Mutating a minibinder against a DinB family protein

The starting design is an 84-residue minibinder that rests on its target, a DinB family protein from Bacillales, mainly through its fourth helix and the loop leading into it. No binding was measured: all structures and outcomes here come from computational prediction.

Target sequence: MNLQKTYVEEFKREIAMTRDSLKRIPEDKLSWKPHEKSMSLGQLALHIALIPGQLTQLFSELEREVPNVPLHEARSIDQLLHALDENEEIARNHLMNWNAEELEADWSMVDGGQILLTEPRWVMIRSLMFNHLYHHRGQLTVYLRLLNISVPAIYGASADEFE

Starting design: MRRLSRRERRRREEREFRRRFAAAFEELAEEAEESGDGEDDELRRRLRNVSGEDLARFVVRLWPVNPDISQSSYEALIRFFAAL

Folding the sequences together gives this model.
């Protein structure tokens, strides 16, 4: 299996679906929260938009300092979609340029030179970029449902309700 | 004379990581509750909404970790994973 090709093709399909979901967001609901403990819709949406570029950039060098992850709230749909466009380009460029050896190389998160965790780059991309994106995108479909907005992804909402 | 297997070493490291992570989480959460700093409002909110033990289990479930890190390094990881 060619992992680079697999990741590039997966990203193409999944970012398109992510864009479709973000386009459904009503601008006047960006500050809305389904619960006091939850992110606002605007925080969740912007977080989703930033994951691809920020995480592939985080993995671009073999050692990276623990980043800050601010949960800023999107102020407009235009800002949100612009952020997604920028992050899509960054992620696509990184994924297209990582060969098999680079994907297998150990990547480390560090703090002041101390190694906190180490895994092959492909493991980090799978967990913190792809799976993490899908987790939050699944949350978004529930937010849209609660706001009585149609959800574009019919098969991907892993939020099957257990009653 | 047998050295621990890779699996045995990983399990030991995971247990120690979870213990230290949870302890650091409790300390950070208490400090955030006592702080009047507005910069800590979002951190305080995040730490109230997740248990340190659950967050530590999430981290070690996904990949091996280094348990032999400083207190400030545990705090950096807590801030990172609580924001995800």
């Amino acid at each position: 299996m060619n992992l680079q090709k697999t990741y590039v093709e997966e990203f193409k399909r999944e970012i398109a679906m992510t864009r479709d979901s973000l386009k459904r967001i009503p601008e006047d609901k960006l500050s809305w929260k389904p619960h006091e403990k939850s992110m606002s819709l605007g925080q969740l949406a912007l977080h989703i938009a930033l994951i691809p570029g920020q995480l592939t950039q985080l993995f671009s060098e073999l050692e990276r300092e623990v980043p800050n992850v601010p949960l800023h709230e999107a102020r407009s749909i235009d800002q949100l979609l612009h952020a997604l466009d920028e992050n899509e380009e960054i992620a696509r460029n990184h994924l297209m340029n990582w060969n098999a050896e680079e994907l297998e190389a150990d990547w480390s998160m560090v703090d002041g030179g101390q190694i906190l965790l180490t895994e092959p780059r492909w493991v980090m991309i799978r967990s913190l970029m792809f799976n993490h994106l899908y987790h939050h995108r699944g949350q978004l479909t529930v937010y849209l449902r609660l706001l009585n907005i149609s959800v574009p992804a019919i098969y991907g909402a892993s939020a099957d309700e257990f009653e | 004379m047998r050295r621990l297997s890779r699996r045995e070493r990983r399990r030991r490291e995971e247990r120690e990581f979870r213990r230290r992570f949870a302890a650091a989480f409790e300390e950070l959460a208490e400090e955030a509750e006592e702080s009047g700093d507005g910069e800590d409002d979002e951190l305080r909110r995040r730490l109230r909404n997740v248990s340190g033990e659950d967050l530590a289990r999430f981290v070690v479930r996904l990949w091996p970790v280094n348990p032999d890190i400083s207190q400030s390094s545990y705090e950096a990881l807590i801030r990172f994973f609580a924001a995800l």

The binder's loop runs past the target's strand residues Gln114 to Glu119. Helix 4 covers a largely nonpolar surface that includes target Val66, Val69 and Leu116, and the binder's chain ends beside target His132 and His136. Helix 2 lies near target Lys37 and Leu71. Each design below is made from, and compared with, the incumbent, meaning the best design so far. Mutations are always in the binder.

1. Ser72, in helix 4, only grazes target Asp111. Leu84, the last residue, lies against target His132 and hydrogen-bonds through its backbone to His136. How does predicted affinity change with Ser72His and Leu84Lys together?

Result: Predicted affinity falls sharply, and the starting design remains the incumbent. No reliable binding pose emerges, so there are no new contacts to read. A charged lysine may suit the leucine's site poorly, but the two mutations cannot be judged separately.

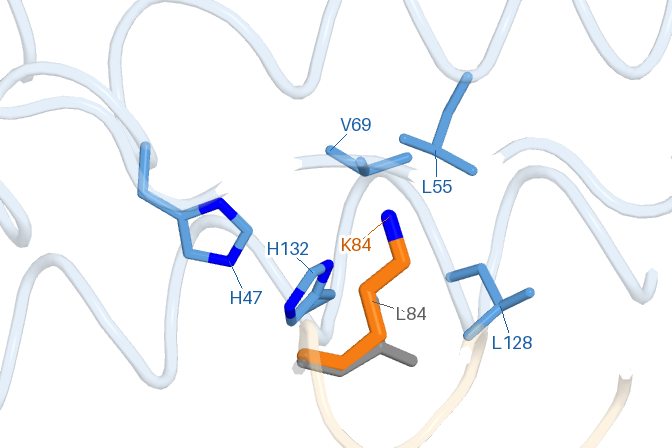
Leu84Lys is shown with target His47, Val69, Leu128 and His132; in the close-ups, the old side chain is gray, the new one orange and the target's residues blue. Here and below, any dashes link polar atoms that lie close in one sampled model; a bond that most other predictions lack is treated as absent in the text.

2. Arg46, in helix 2, rests against target Leu71. Is Arg46Leu predicted to give a better binder, a worse binder or an equivalent one?

Result: A better binder, as predicted, and Arg46Leu is carried forward in the new incumbent. Leu46 makes only slight contact with Leu71, so the contacts do not explain the gain. Removing a positive charge near target Lys37 may help.

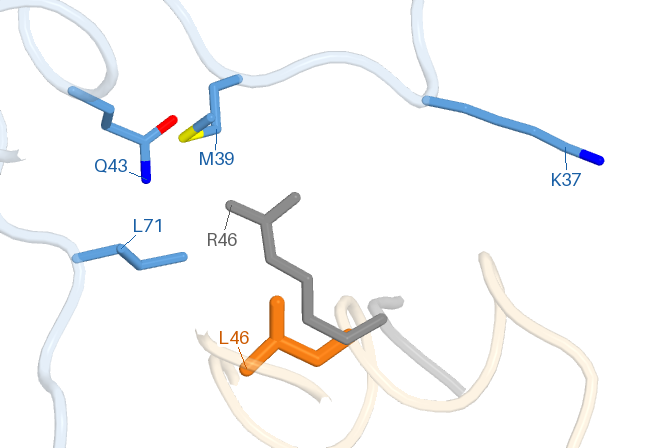
Arg46Leu is shown with target Lys37, Met39, Gln43 and Leu71.

3. In the new incumbent, Leu84 nestles against target Leu128 and His132, while its backbone hydrogen-bonds to His47, His132 and His136. How does Leu84His alter the modelled interaction with the target?

Result: The modelled interaction is greatly diminished, with no dependable pose. Histidine could offer the same backbone bonds, so the side chain probably matters: a flat, polar ring may fit beside Leu128 less well than a nonpolar leucine.

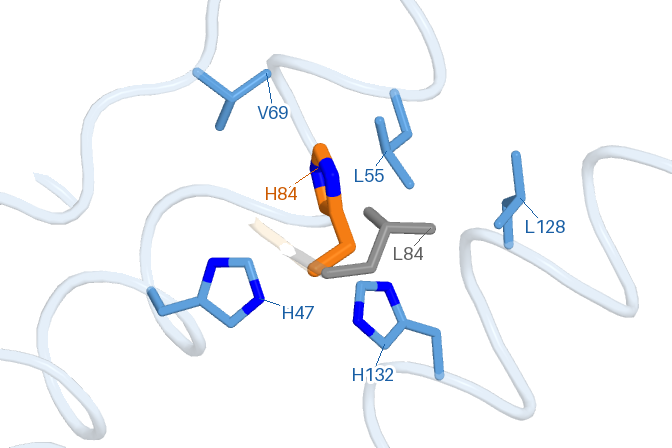
Leu84His is shown with target His47, Val69, Leu128 and His132.

4. Glu42, in helix 2, just brushes target Leu71. What change in predicted affinity results from Glu42Val?

Result: Predicted affinity drops steeply, and the binder cannot be placed with confidence. The glutamate's faint contact does not account for so large a loss. Its charge or polarity may matter in ways that contact does not reveal.

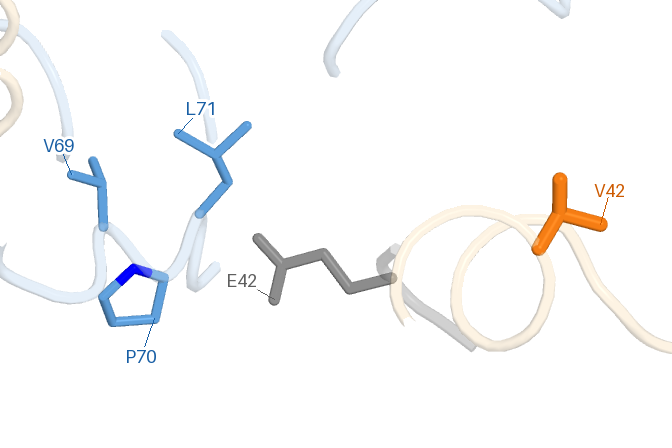
Glu42Val, overlaid on the incumbent's pose, is shown with target Val69, Pro70 and Leu71.

5. Phe81, in helix 4, lightly touches target Leu117. Leu84 sits against target Leu128 and His132, with backbone hydrogen bonds to the nearby histidines. Should Phe81Tyr with Leu84Gln be expected to bind better, worse or equivalently?

Result: A much worse binder is predicted, without a credible pose. Both mutations add polarity near target leucines. The outcome fits a preference for a nonpolar residue at binder position 84, though the tyrosine could also contribute.

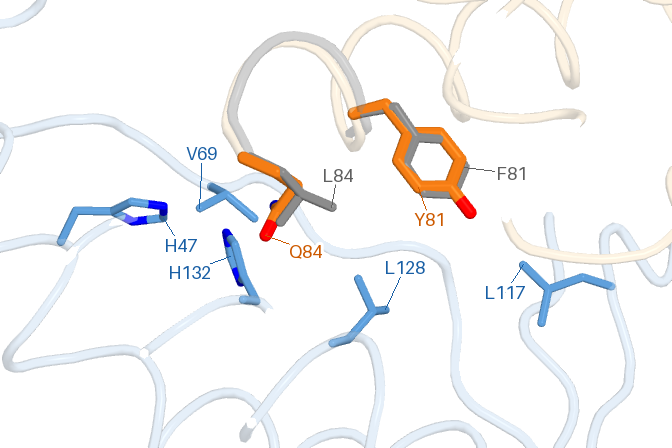
Phe81Tyr and Leu84Gln are shown with target His47, Leu117, Leu128 and His132.

6. Glu42 has only its marginal contact with target Leu71. What does Glu42Leu do to the computed interaction?

Result: The computed interaction is far weaker, and no trustworthy pose is found. Leucine is better suited to helices than valine, so poor helix formation is unlikely to be the shared cause. Loss of the carboxylate is a more plausible one.

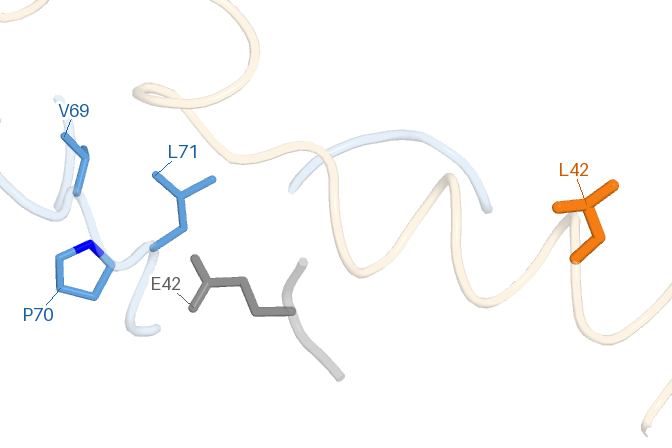
Glu42Leu, overlaid on the incumbent's pose, is shown with target Val69, Pro70 and Leu71.

7. In helix 4, Ser73 hydrogen-bonds to target Asp111 and Gln114, and Ala76 skims target Val66 and Asp111. How does predicted affinity respond to Ser73Thr with Ala76Ser?

Result: Predicted affinity falls a long way, leaving the pose uncertain. Threonine keeps a hydroxyl, but its extra methyl may crowd the hydrogen-bonding site, while serine is more polar and less helix-friendly than alanine. Either mutation could be responsible.

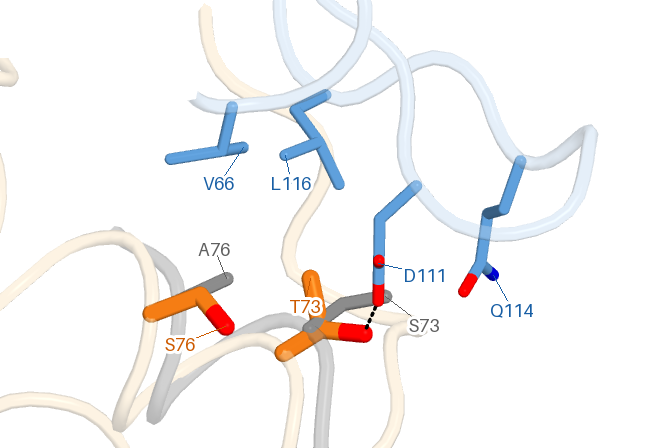
Ser73Thr and Ala76Ser are shown with target Val66, Asp111, Gln114 and Leu116.

8. Glu42 sits at the fringe of target Leu71. Is the design with Glu42Ile predicted to be better, worse or equivalent?

Result: A far worse binder is predicted, again lacking a reliable pose. Valine, leucine and isoleucine all fare alike, which suggests that this position needs a polar or acidic side chain despite its nonpolar neighbor.

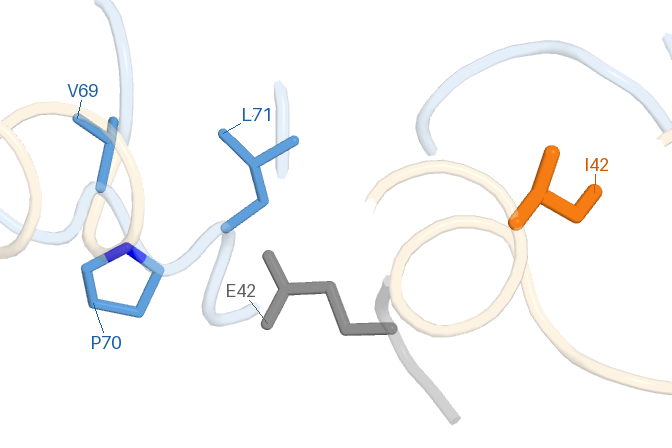
Glu42Ile, overlaid on the incumbent's pose, is shown with target Val69, Pro70 and Leu71.

9. Phe80, in helix 4, fits among target Val66, Pro67, Val69, Met109 and Leu128. How does Phe80Met alter the modelled interaction?

Result: The modelled interaction is strongly diminished. Met80 keeps Val66, Pro67 and Met109 but loses Val69 and Leu128. Elsewhere, binder Leu84 loses its bond to target His47, binder Arg45 approaches the like-charged target Lys33, and binder Trp63 gains contact and a hydrogen bond with target Ser127. A slim, flexible chain probably fills this pocket less well than a phenyl ring.

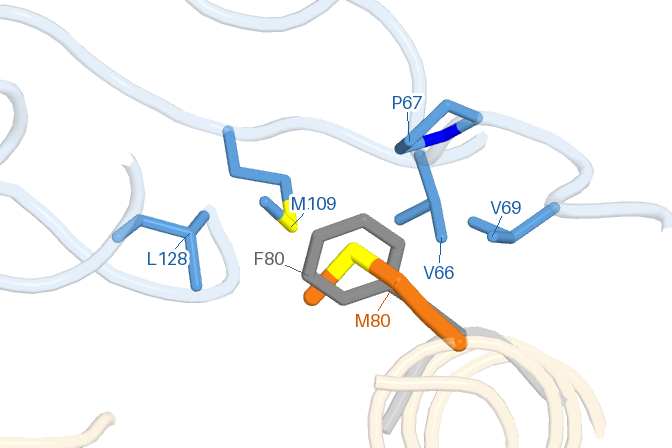
Phe80Met is shown with target Val66, Pro67, Val69, Met109 and Leu128.

10. Glu53, in helix 3, has no consistent contact with the target. What happens to predicted affinity with Glu53Leu?

Result: Predicted affinity falls, plainly but not drastically. Leu53 makes no lasting contact either. Binder Trp63 now meets target Ser127, binder Asn66 bonds to the backbone of target Ile115, and binder Arg45 moves near target Lys33. That last pairing of positive charges may cost something, but the contacts offer no clear explanation.

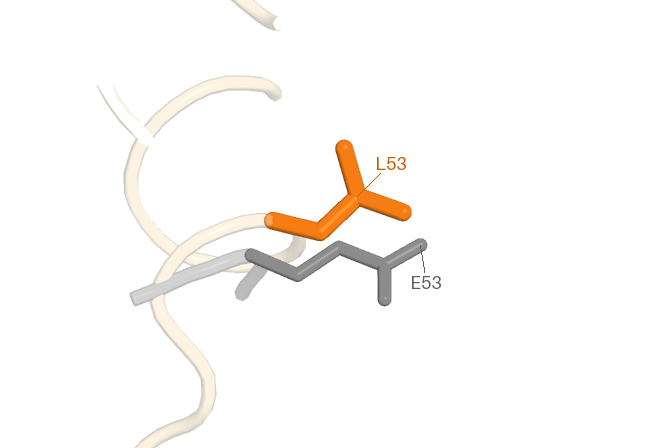
Glu53Leu is shown, with no target residue near enough to be drawn.

11. Ile69, in the loop before helix 4, leans on target Gln114 and Leu116. Does Ile69Tyr make a better, worse or equivalent binder in the prediction?

Result: A much worse binder is predicted. Tyr69 still touches Leu116 and adds a hydrogen bond to its backbone, but loses Gln114. Binder Leu84 also gives up its backbone bonds to target His47 and His132. The larger ring may shift how the binder sits, at a cost the new bond cannot repay.

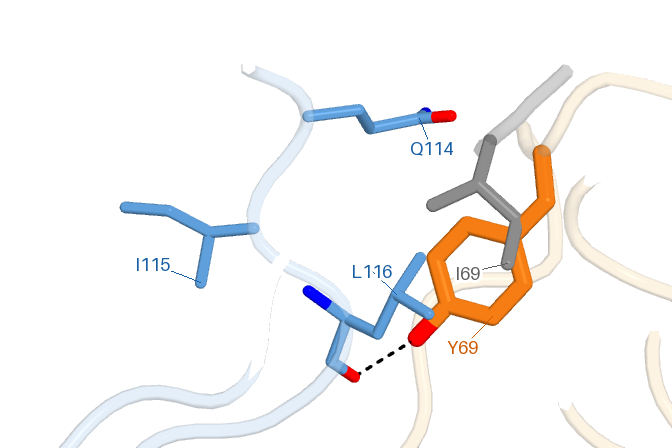
Ile69Tyr is shown with target Gln114, Ile115 and Leu116.

12. The incumbent retains Ile69 against target Gln114 and Leu116. How does Ile69Thr affect the computed interaction?

Result: The computed interaction is greatly reduced, and no convincing pose remains. Threonine is branched like isoleucine, but smaller and polar. Taken with tyrosine, this suggests that the site favors a medium-sized aliphatic side chain.

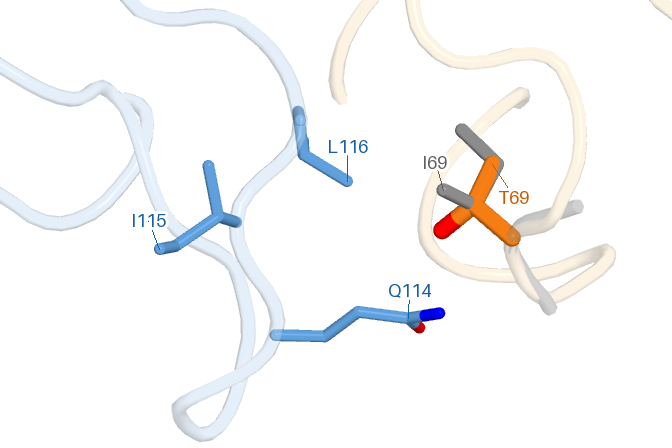
Ile69Thr is shown with target Gln114, Ile115 and Leu116.

13. Phe80 occupies the pocket formed by target Val66, Pro67, Val69, Met109 and Leu128. What change in predicted affinity follows Phe80Leu?

Result: Predicted affinity falls sharply, and the pose becomes unreliable. Leucine is nonpolar but shorter than phenylalanine. As with methionine, hydrophobicity seems insufficient without the ring's size and shape.

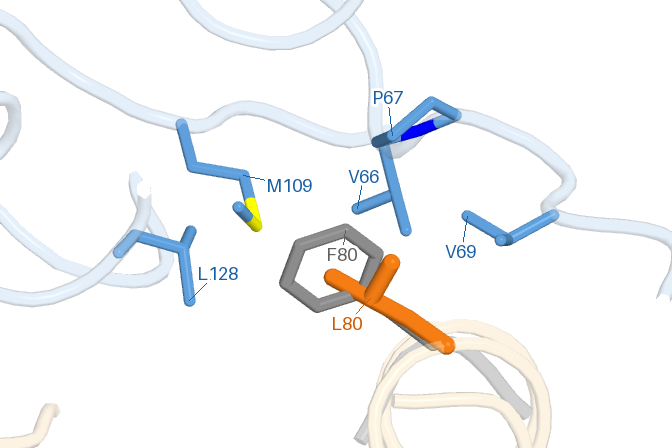
Phe80Leu is shown with target Val66, Pro67, Val69, Met109 and Leu128.

14. Leu62, at the end of helix 3, has no regular contact with the target, and Pro64, in the following loop, rests on target Glu119. Is Leu62Thr with Pro64Asn expected to bind better, worse or equivalently?

Result: A better binder is predicted, and both mutations join Arg46Leu in the new incumbent. Thr62 grazes Glu119. Asn64 pairs backbone to backbone with target Thr118, bonds to that backbone through its side chain, and uses its own backbone to bond to Glu119. Binder Trp63 gains target Leu117 and Ser127, and binder Asn66 bonds to the backbone of target Ile115. Proline has no backbone NH, so replacing it plausibly lets the loop pair with the strand, although neither mutation is tested alone.

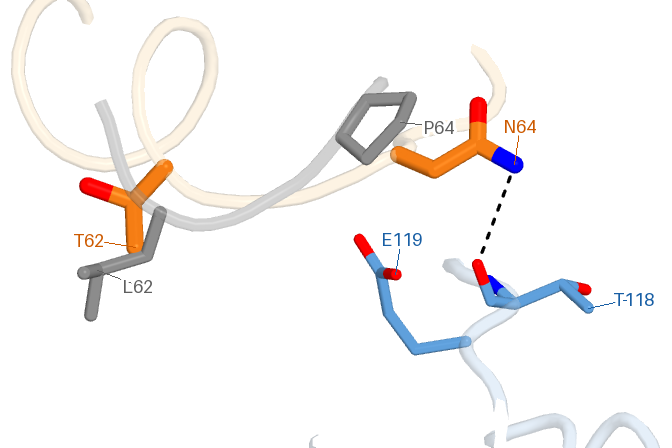
Leu62Thr and Pro64Asn are shown with target Thr118 and Glu119.

15. Trp63, in the loop, spreads over target Leu117, Glu119, Met124, Ser127 and Leu128, while Asn64 hydrogen-bonds to target Thr118 and Glu119. How do Trp63Gly and Asn64Gly together alter the modelled interaction?

Result: The modelled interaction is essentially unaltered, and the incumbent stays. Gly63 keeps only a glancing contact with Glu119, but Gly64 preserves the backbone bonds to Thr118 and Glu119, and binder Thr62 now meets target Leu128. The loop's backbone may matter more than these side chains, with Thr62 perhaps partly covering for the tryptophan.

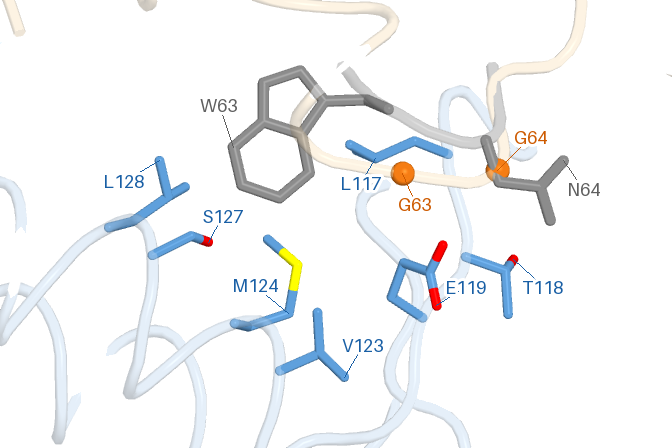
Trp63Gly and Asn64Gly are shown with target Leu117, Thr118, Glu119, Met124, Ser127 and Leu128.

16. Phe80 still contacts target Val66, Pro67, Val69, Met109 and Leu128. How does predicted affinity change with Phe80His?

Result: Predicted affinity falls steeply. His80 hydrogen-bonds to the backbone of Pro67 and keeps the other contacts except Leu128. A smaller, polar ring seems a poor match for this nonpolar pocket, even with an added bond.

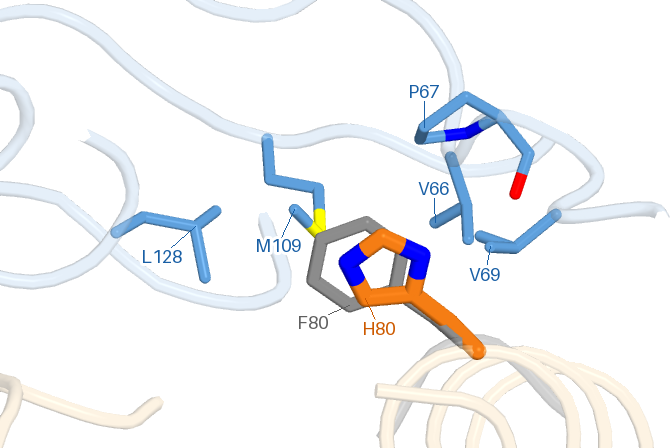
Phe80His is shown with target Val66, Pro67, Val69, Met109 and Leu128.

The best design overall is design 14, carrying Arg46Leu, Leu62Thr and Pro64Asn. It is predicted to bind far better than the starting design, and its interface is modelled with confidence.

Final design: MRRLSRRERRRREEREFRRRFAAAFEELAEEAEESGDGEDDELRRLLRNVSGEDLARFVVRTWNVNPDISQSSYEALIRFFAAL

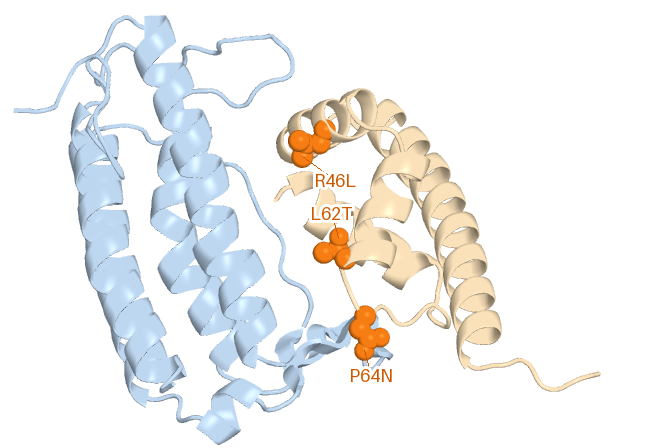
The whole final complex is shown with the target pale blue, the binder pale orange and the side chains that differ from the start as orange spheres.

Against this target, the predictions favor well-fitted nonpolar side chains at three binder positions: phenylalanine at 80, reaching from target Val66 to Leu128; isoleucine at 69, against target Gln114 and Leu116; and leucine at 84, beside target Leu128 and His132. They also favor a loop whose backbone can pair with the target's strand, apparently helped by a residue other than proline at 64. The side chains of binder Trp63 and Asn64 can be removed together with little predicted change.

Among polar positions, the predictions favor keeping binder Glu42, which hydrogen-bonds to target Gln43 in the final design. Binder Ser73, bonded to target Asp111 and Gln114, and its neighbor Ala76 also appear worth keeping, though they are only tested together. At binder position 46, leucine is preferred to arginine. The changes to avoid are aliphatic replacements for Glu42, leucine in place of Glu53, smaller or more polar residues at 80, and polar residues at 69 or 84, even where a substitution adds a hydrogen bond.